# Tuning a Minibinder Against a Tat Signal Sequence Protein

The target is a Tat (twin-arginine translocation) pathway signal sequence protein from *Insolitispirillum peregrinum*; the chain used here may be one domain of it. Tat signals direct folded proteins across membranes. The binder is a 65-residue minibinder built largely from helices. Every structure and every binding effect described here is computed, not measured, and any of them may be mistaken.

Target sequence: MVSLSRRSFLRASTAVATAAVVGVGSLMPSPSQAATQLIAWDKAVPPADYPERVIGKVDAPVTIIEYSSLTCGHCATFHNEVLPMVKEKLLDTGKARLVVRDFPLDQYAFAAALIARRAPKESYEGLVATYFAQQHVWTRSEKPVDTLKQYALLSGMSVQDVEAALKDDALFQAIRQVQISAGSAYGIKATPTFVVEGKVVEGVQSYDTLKAMVEAAKK

Starting binder sequence: MKELLRELFAEFRGDPDRVIFMLGVLLNTPEFPMPGPGTDPREALARLDPELRREFEEVYEEFRR

In silico complex, binder last:
């Protein structure tokens, strides 16, 4: 029984990897690399196996990076109370894009980040919004991981997807590297922290502040 | 508990921080100590459950060679 699964896994993995590599041309970067290549001022580019997610239009002329923790109350305040207007006025209009990066302050923020990063690209924004909207529920749950999983299942992830996300060591190490790089490159020690055109701004930012920073960055 | 710890250490290539993270996920309780800046997760584990900390260190010793 055990010997059969080992051989099958090795052969299947090899075949899939070979086919995927041959199909990619050098003329166009992958979606992940396209997002990172568009942030010329960024000093903390994530590892290749960290799926960056853009809220707004990928080609927006101004990028706002937010370093965030899913258990941080101030991050929830930004996402629940400020981001809706930022999204309507700055992101959906194409004036800026928001790139959310993980800076997990604790174990459950790390678990939530693993699940959200493994979610399908089109589900990421909604799942993160749910985790912040329900932060008071799942962080106080007698079974916090089960509550996180329930939200992920409602977003369309399978039980197997959620379990795989929590066990994804490559993604775990990538999130750790993102957190370390935020500290070393930008001096980040607290969340939320925003980076716009290399300028680091700590704390919850109002819509008016972000609007002003976006307008100042446009040419 | 040692059997679970051996499985976790084997799965995550002996990384003690990764094992503590997964142990916390599996315990699935708000009472499990959380790693944070400037906090040693193994020290937090000792405060929560000294017996579990001892078992953790015994299994970690098995994998450090």
């Amino acid at each position: 029984m055990v010997s059969l699964s080992r051989r099958s896994f090795l052969r299947a993995s090899t075949a899939v990897a070979t086919a995927a590599v041959v199909g990619v041309g050098s003329l166009m970067p992958s979606p992940s690399q396209a997002a990172t290549q568009l942030i010329a001022w960024d000093k903390a580019v994530p590892p290749a196996d960290y799926p960056e997610r853009v809220i707004g239009k990928v080609d927006a002329p101004v990028t706002i990076i937010e370093y965030s923790s899913l258990t941080c109350g101030h991050c929830a305040t930004f996402h629940n109370e400020v981001l809706p207007m930022v999204k309507e006025k700055l992101l959906d209009t194409g004036k800026a894009r928001l790139v959310v990066r993980d800076f997990p302050l604790d174990q459950y923020a790390f678990a939530a980040a693993l699940i959200a990063r493994r979610a399908p690209k089109e589900s990421y924004e909604g799942l993160v919004a749910t985790y912040f909207a329900q932060q008071h529920v799942w962080t106080r749950s007698e079974k916090p991981v089960d509550t996180l999983k329930q939200y992920a299942l409602l977003s369309g992830m399978s039980v197997q997807d959620v379990e795989a996300a929590l066990k994804d060591d490559a993604l775990f190490q990538a999130i750790r590297q993102v957190q370390i790089s935020a500290g070393s490159a930008y001096g980040i020690k607290a969340t939320p922290t925003f980076v716009v055109e290399g300028k680091v701004v700590e704390g919850v930012q109002s819509y008016d502040t972000l609007k002003a920073m976006v307008e100042a960055a446009k040419k | 508990m040692k059997e679970l710890l051996r499985e976790l250490f084997a799965e995550f290539r002996g990384d003690p921080d990764r094992v503590i993270f997964m142990l916390g996920v599996l315990l699935n309780t708000p009472e499990f100590p959380m790693p944070g800046p400037g906090t040693d997760p193994r020290e937090a584990l000792a405060r929560l459950d000294p017996e579990l900390r001892r078992e953790f260190e015994e299994v970690y010793e098995e994998f450090r060679r």

The site poses a mixed chemical problem. The target's Phe110, Ala111, Leu114, Leu166 and Phe172 offer an oily surface, which favors greasy side chains that shut out water. Around it lie charged residues, including Lys143, Asp146, Lys167, Asp169 and Arg176, and exposed backbone that can hydrogen bond. A binder must cover the first without leaving the second unsatisfied.

Each step makes one edit to the reference, the best design so far. An edit is carried forward only if the result is predicted to bind better.

## Step 1: N28Y

Binder residue 28 sits in the loop after helix 2. In the reference, Asn28 lies against the target's Lys143 and Val145, and its side chain hydrogen bonds to the backbone of Val145 and to Asp146. The edit puts a large aromatic ring there.

N28Y is likely a major setback, so Asn28 stays. The model finds no placement for Tyr28 that can be trusted, so its contacts are unknown. A plausible reason is bulk: tyrosine is much larger than the compact polar group it replaces.

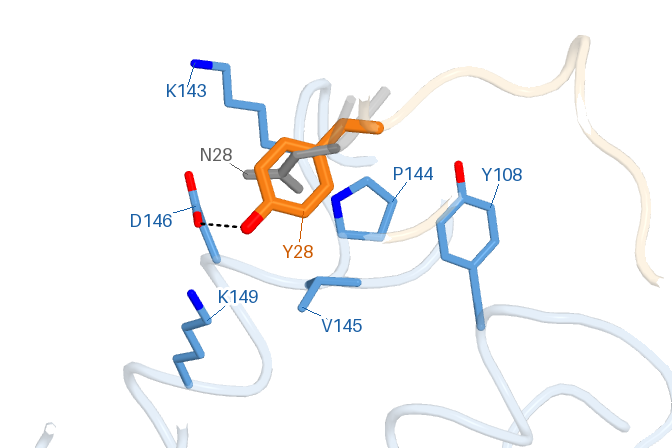
Close-up of N28Y, with the old side chain in gray, the new one in orange and target residues in blue, including Lys143, Val145 and Asp146. Dashes in these pictures mark polar contacts in a single prediction; some don't hold up in repeat predictions, and the text doesn't count them.

## Step 2: R18Y

Arg18 is on binder helix 2. Its side chain hydrogen bonds to the backbone of the target's Leu166 and Lys167, forms a salt bridge with Asp169, and rests against Phe172. Tyrosine keeps a ring and a polar tip but has no positive charge.

Change: R18Y. Predicted effect on the binder's hold on the target: much looser. The reference keeps Arg18. No reliable position emerges for Tyr18. The loss of a positive charge beside Asp169 probably contributes.

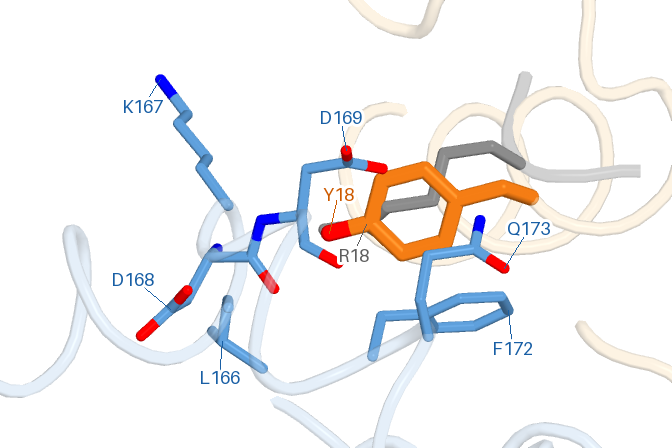
Close-up of R18Y beside the target's Leu166, Lys167, Asp169 and Phe172.

## Step 3: F32W

Phe32, in the loop beyond helix 2, lies against the target's Gln107. Tryptophan is also aromatic, but larger, and its ring carries an NH group.

The F32W variant's predicted affinity for the target is maintained, so the reference does not change. Trp32 still covers Gln107 and adds a hydrogen bond to it. That extra bond brings no visible gain in the prediction, perhaps because the two aromatic side chains do much the same job here.

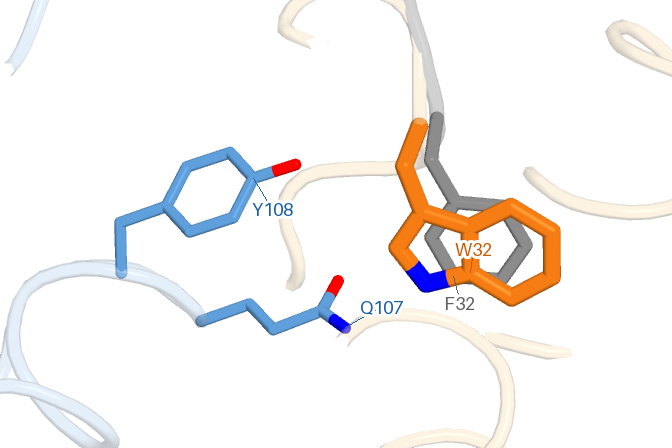
Close-up of F32W, with the target's Gln107 and Tyr108.

## Step 4: N28D

This edit returns to loop position 28, where Asn28 touches Lys143 and Val145 and hydrogen bonds to the Val145 backbone and to Asp146. Aspartate is nearly the same size as asparagine but carries a negative charge.

N28D is likely an improvement, and Asp28 joins the reference. Its side chain now hydrogen bonds to the backbone of both Val145 and Asp146, and it touches Pro144 as well as Lys143 and Val145. Elsewhere, the binder's Val25 loses its contact with Val145. The negative charge near Lys143 may help, though the model shows no salt bridge between them.

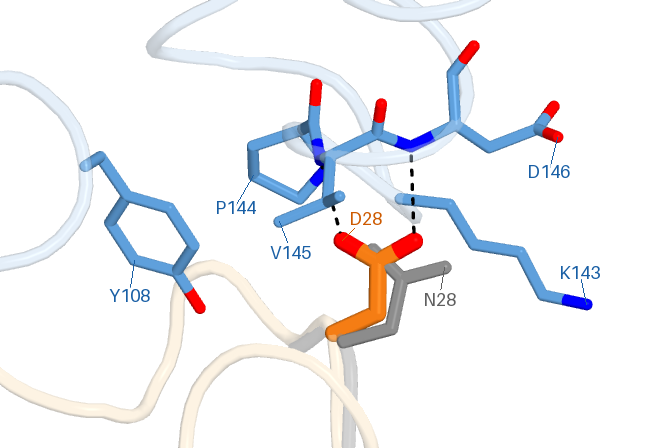
Close-up of N28D, with the target's Lys143, Pro144, Val145 and Asp146.

## Step 5: R53Y

Arg53 is on binder helix 4 and has no steady contact with the target. The edit swaps a long charged side chain for an aromatic one.

Change: R53Y. Predicted effect on the binder's hold on the target: neither tighter nor looser. Arg53 remains in the reference. Tyr53 makes no steady contact either. At a distance, Phe32 trades its packing against Gln107 for a backbone hydrogen bond to the same residue. The simplest reading is that position 53 lies too far from the target to matter much.

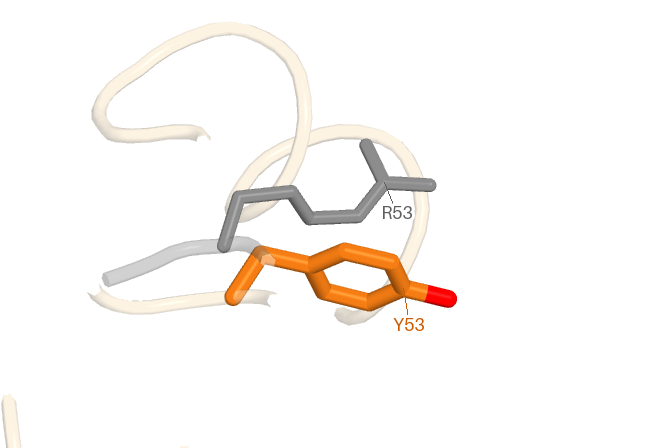
Close-up of R53Y, where no target residue is near enough to be drawn.

## Step 6: F21L

Phe21, on helix 2, faces the oily part of the site and touches the target's Phe110, Ala111, Leu114 and Phe172. Leucine is also greasy, but smaller and without a ring.

The F21L variant's predicted affinity for the target decreases sharply, and Phe21 is kept. Leu21 still reaches Phe110 and Phe172 but no longer Ala111 or Leu114. Val25 gains a contact with Val145, and Phe32 a backbone hydrogen bond to Gln107, yet neither appears to compensate. Leucine is probably too small to cover this surface.

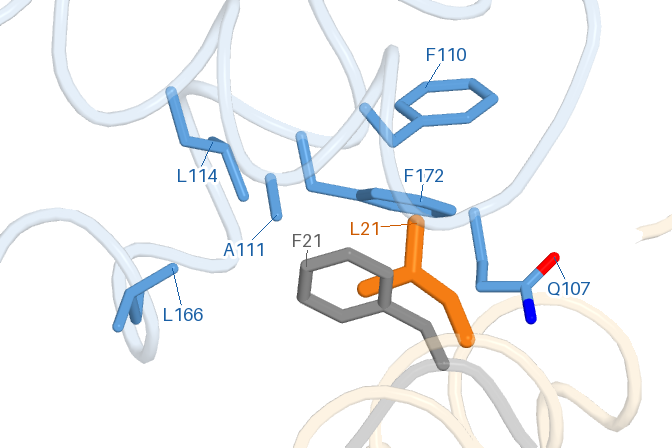
Close-up of F21L against the target's Phe110, Ala111, Leu114 and Phe172.

## Step 7: R18L

Arg18 still makes its hydrogen bonds to the Leu166 and Lys167 backbone, its salt bridge with Asp169 and its contact with Phe172. Leucine can offer only greasy contact.

R18L is likely a major setback, and Arg18 stays. Leu18 keeps the contact with Phe172 and loses all the polar ones. This suggests that grease alone cannot replace arginine's charge and hydrogen bonding.

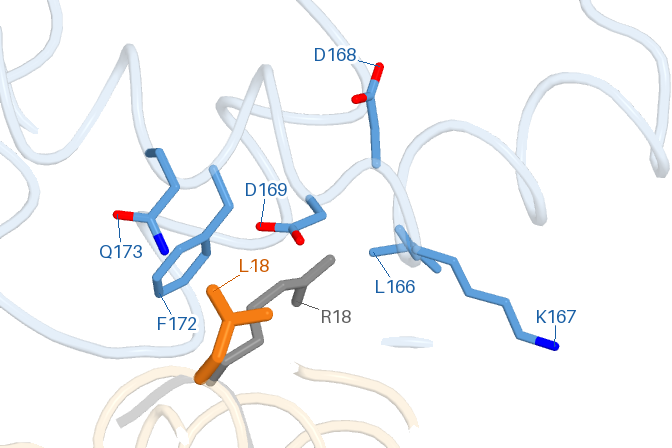
Close-up of R18L, with the target's Leu166, Lys167, Asp169 and Phe172.

## Step 8: D28V

In the reference, Asp28 hydrogen bonds to the backbone of the target's Val145 and Asp146 and lies against Lys143, Pro144 and Val145. Valine is of similar size, but its side chain is uncharged and cannot hydrogen bond.

Change: D28V. Predicted effect on the binder's hold on the target: much looser. Asp28 is retained. The model gives no dependable position for Val28. The likely cost is the loss of side-chain hydrogen bonding.

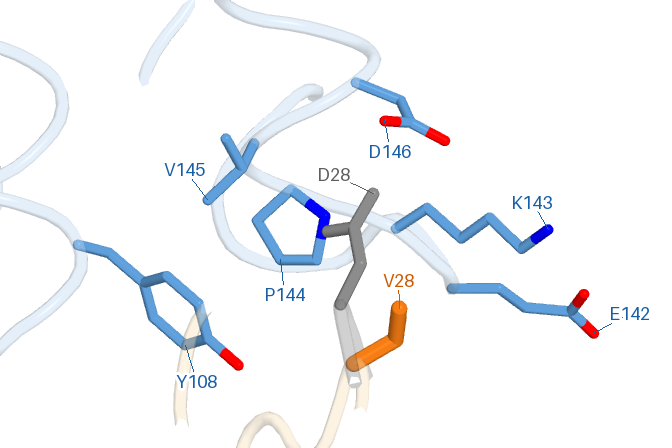
Close-up of D28V, with the target's Lys143, Pro144, Val145 and Asp146.

## Step 9: R18N

The same Arg18 contacts are at stake: the Leu166 and Lys167 backbone, Asp169 and Phe172. Asparagine is polar and can hydrogen bond, but it is much shorter than arginine and uncharged.

The R18N variant's predicted affinity for the target decreases sharply, leaving the reference as it was. Asn18 has no trustworthy placement. Polarity without arginine's length and charge seems not to be enough.

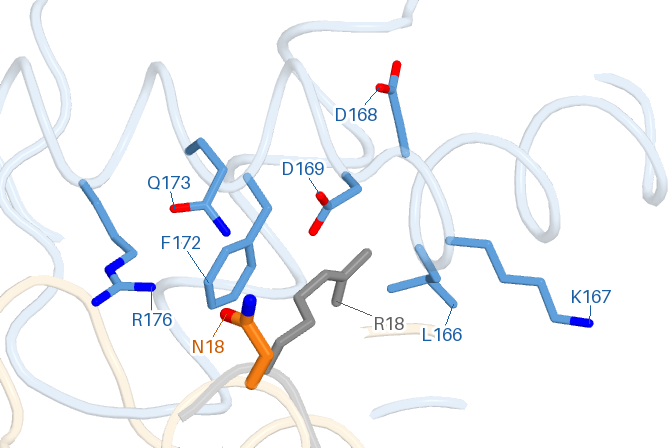
Close-up of R18N, laid onto the earlier design's pose, near the target's Leu166, Lys167, Asp169 and Phe172.

## Step 10: D28L

Asp28 again starts with its two backbone hydrogen bonds, to Val145 and Asp146, and its contacts with Lys143, Pro144 and Val145. Leucine is greasy and slightly larger.

D28L is likely a major setback, so Asp28 stays. Leu28 cannot be placed with confidence. As with valine, the missing hydrogen-bonding group is the probable problem.

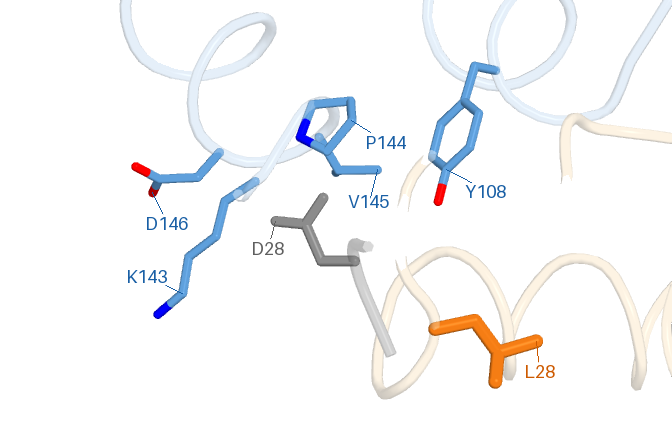
Close-up of D28L, laid onto the earlier design's pose, near the target's Lys143, Pro144, Val145 and Asp146.

## Step 11: R18I

Arg18 bonds to the Leu166 and Lys167 backbone, pairs with Asp169 and touches Phe172. Isoleucine is greasy, branched and uncharged.

Change: R18I. Predicted effect on the binder's hold on the target: much looser. Arg18 is kept. The model does not settle on a credible position for Ile18. Its lack of charge next to Asp169 is a likely factor, as it is for the other replacements tried here.

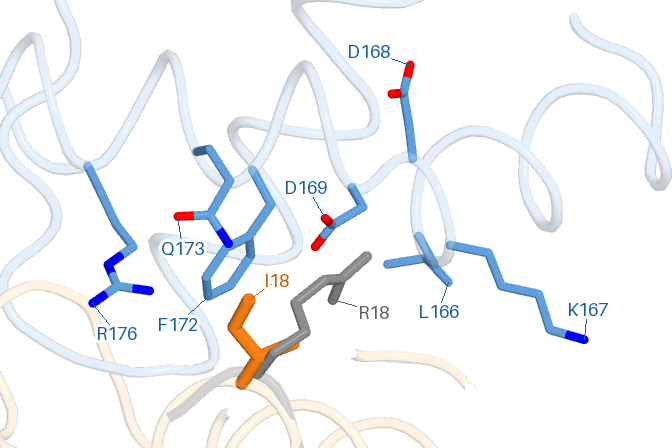
Close-up of R18I, laid onto the earlier design's pose, near the target's Leu166, Lys167, Asp169 and Phe172.

## Step 12: M34H

Met34 is in the long loop after helix 2, against the target's Asp106 and Tyr108. Histidine replaces a flexible greasy chain with a polar ring.

The M34H variant's predicted affinity for the target is maintained, and the reference keeps Met34. His34 touches the same two residues, while the binder's Pro37 gains a contact with Leu105. The preserved contacts fit the unchanged prediction.

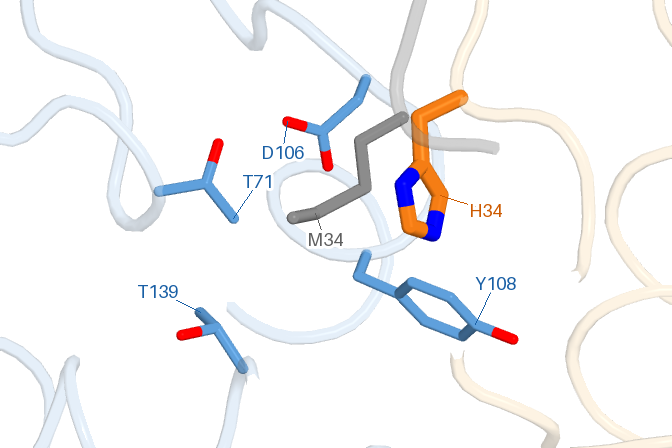
Close-up of M34H, with the target's Asp106 and Tyr108 among the residues drawn.

## Step 13: I20M

Ile20 is on helix 2 and has no steady contact with the target. Methionine is similarly greasy, but longer and more flexible.

I20M is likely a wash, so Ile20 stays. Met20 makes only slight contact with Gln107, and Phe12 gains one with Asp169. Swapping one greasy residue for another at the edge of the interface apparently changes little.

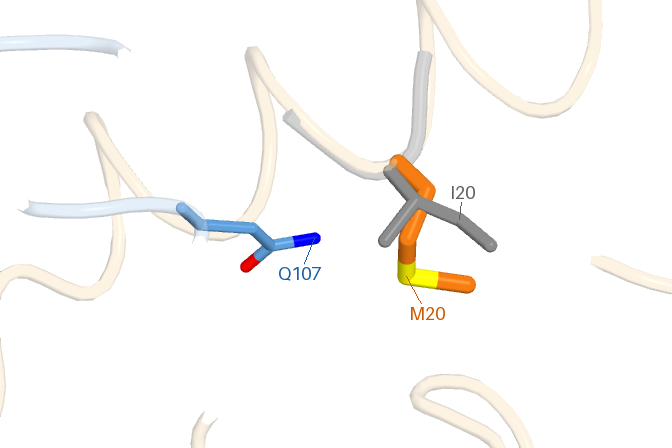
Close-up of I20M beside the target's Gln107.

## Step 14: G24A

Gly24 is on helix 2 and only grazes the target's Gln107. Alanine adds a single methyl group.

Change: G24A. Predicted effect on the binder's hold on the target: much tighter. Ala24 joins Asp28 in the reference. Ala24 rests against Gln107 and Tyr108, and its backbone hydrogen bonds to Tyr108. Nearby, Asp28 gains a backbone hydrogen bond to Tyr108, Phe32 shifts its packing from Gln107 to Tyr108, and Met34 reaches Thr139. The methyl group probably fills space that glycine leaves empty; alanine also generally suits helices better.

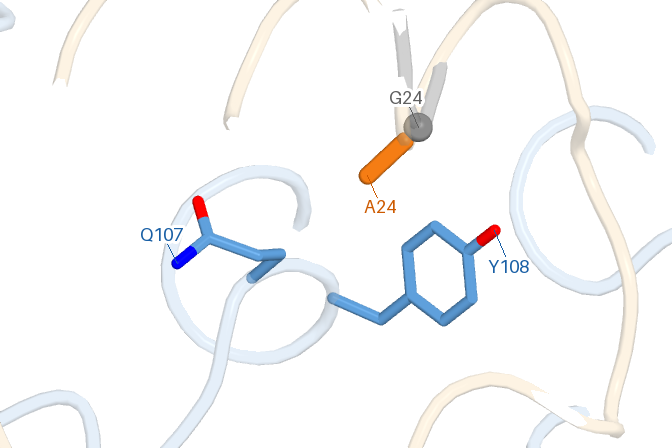
Close-up of G24A, with the target's Gln107 and Tyr108.

## Step 15: R13E

Arg13 lies in the loop between helices 1 and 2, with no steady contact with the target. Glutamate reverses its charge.

The R13E variant's predicted affinity for the target decreases sharply, and Arg13 stays. Glu13 makes no steady contact either. The one recorded loss is distant, between the binder's Pro35 and the target's Leu105. These contacts do not explain so large a drop.

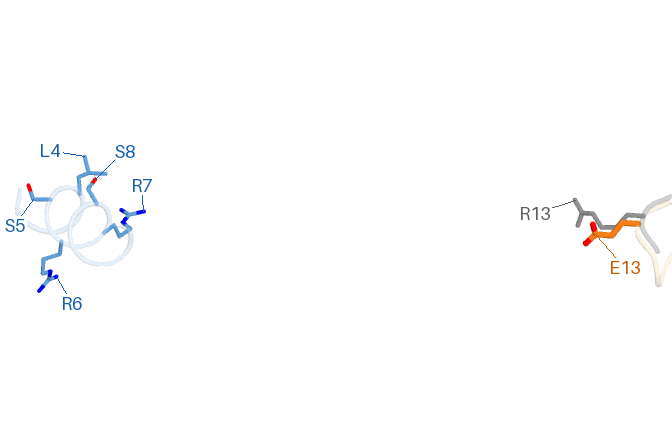
Close-up of R13E, with the target's Leu4, Ser5, Arg6, Arg7 and Ser8.

## Step 16: F21R

Phe21 now touches the target's Phe110, Ala111, Leu114, Leu166 and Phe172. Arginine is long enough to reach far, but charged.

F21R is likely a major setback, so Phe21 is retained. Arg21 has no reliable placement. Burying a charge against an oily surface is usually costly, which may be the reason.

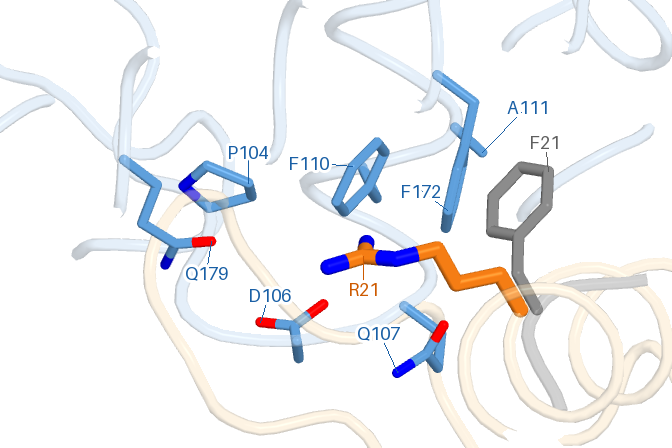
Close-up of F21R, laid onto the earlier design's pose, near the target's Gln107, Phe110, Ala111 and Phe172.

## Step 17: F32M

In the reference, Phe32 lies against the target's Tyr108. Methionine is greasy and flexible but has no ring.

Change: F32M. Predicted effect on the binder's hold on the target: much looser. Phe32 stays. Met32 still touches Tyr108, but Ala24 loses its contact there and Pro35 loses Leu105. Arg18 gains packing against Asp169, and Pro37 gains Leu105. Losing the aromatic ring may matter, although the contacts only partly account for the size of the drop.

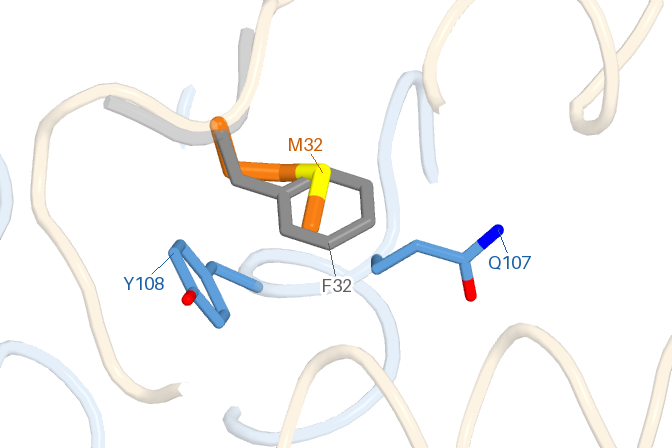
Close-up of F32M, with the target's Gln107 and Tyr108.

## The final design

The best design carries two edits, N28D and G24A, and is predicted to bind far better than the start.

Final binder sequence: MKELLRELFAEFRGDPDRVIFMLAVLLDTPEFPMPGPGTDPREALARLDPELRREFEEVYEEFRR

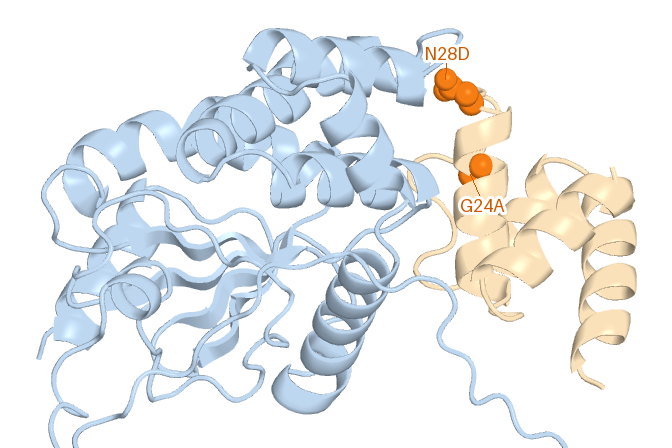
The whole final complex, with the target in pale blue, the binder in pale orange and the side chains that differ from the start as orange spheres.

## What this target wants from a binder

The predictions favor a helix 2 that meets both halves of the site's chemistry. Position 18 calls for arginine, long and positively charged, to pair with Asp169 and reach the Leu166 and Lys167 backbone; tyrosine, leucine, isoleucine and asparagine all fall far short. Position 21 calls for phenylalanine over the oily surface, where leucine appears too small and arginine unsuitable.

Position 24 favors alanine over glycine beside Gln107 and Tyr108. Larger residues were not tried, and alanine was tested only with Asp28 already present. Position 28 wants a compact side chain that can hydrogen bond to the Val145 and Asp146 backbone: aspartate is predicted to beat asparagine, while tyrosine, valine and leucine do badly.

Position 32 seems to favor an aromatic ring. Tryptophan matched phenylalanine and methionine did not, but the two were tested in different references. Positions 20, 34 and 53 tolerated the one change each received, so they look like less urgent places to seek gains.

The main things to avoid are greasy replacements at 18 and 28, and a charge at 21. Reversing the charge at 13 is also best avoided, though the reason is unclear: a residue without steady contacts is not always free to change.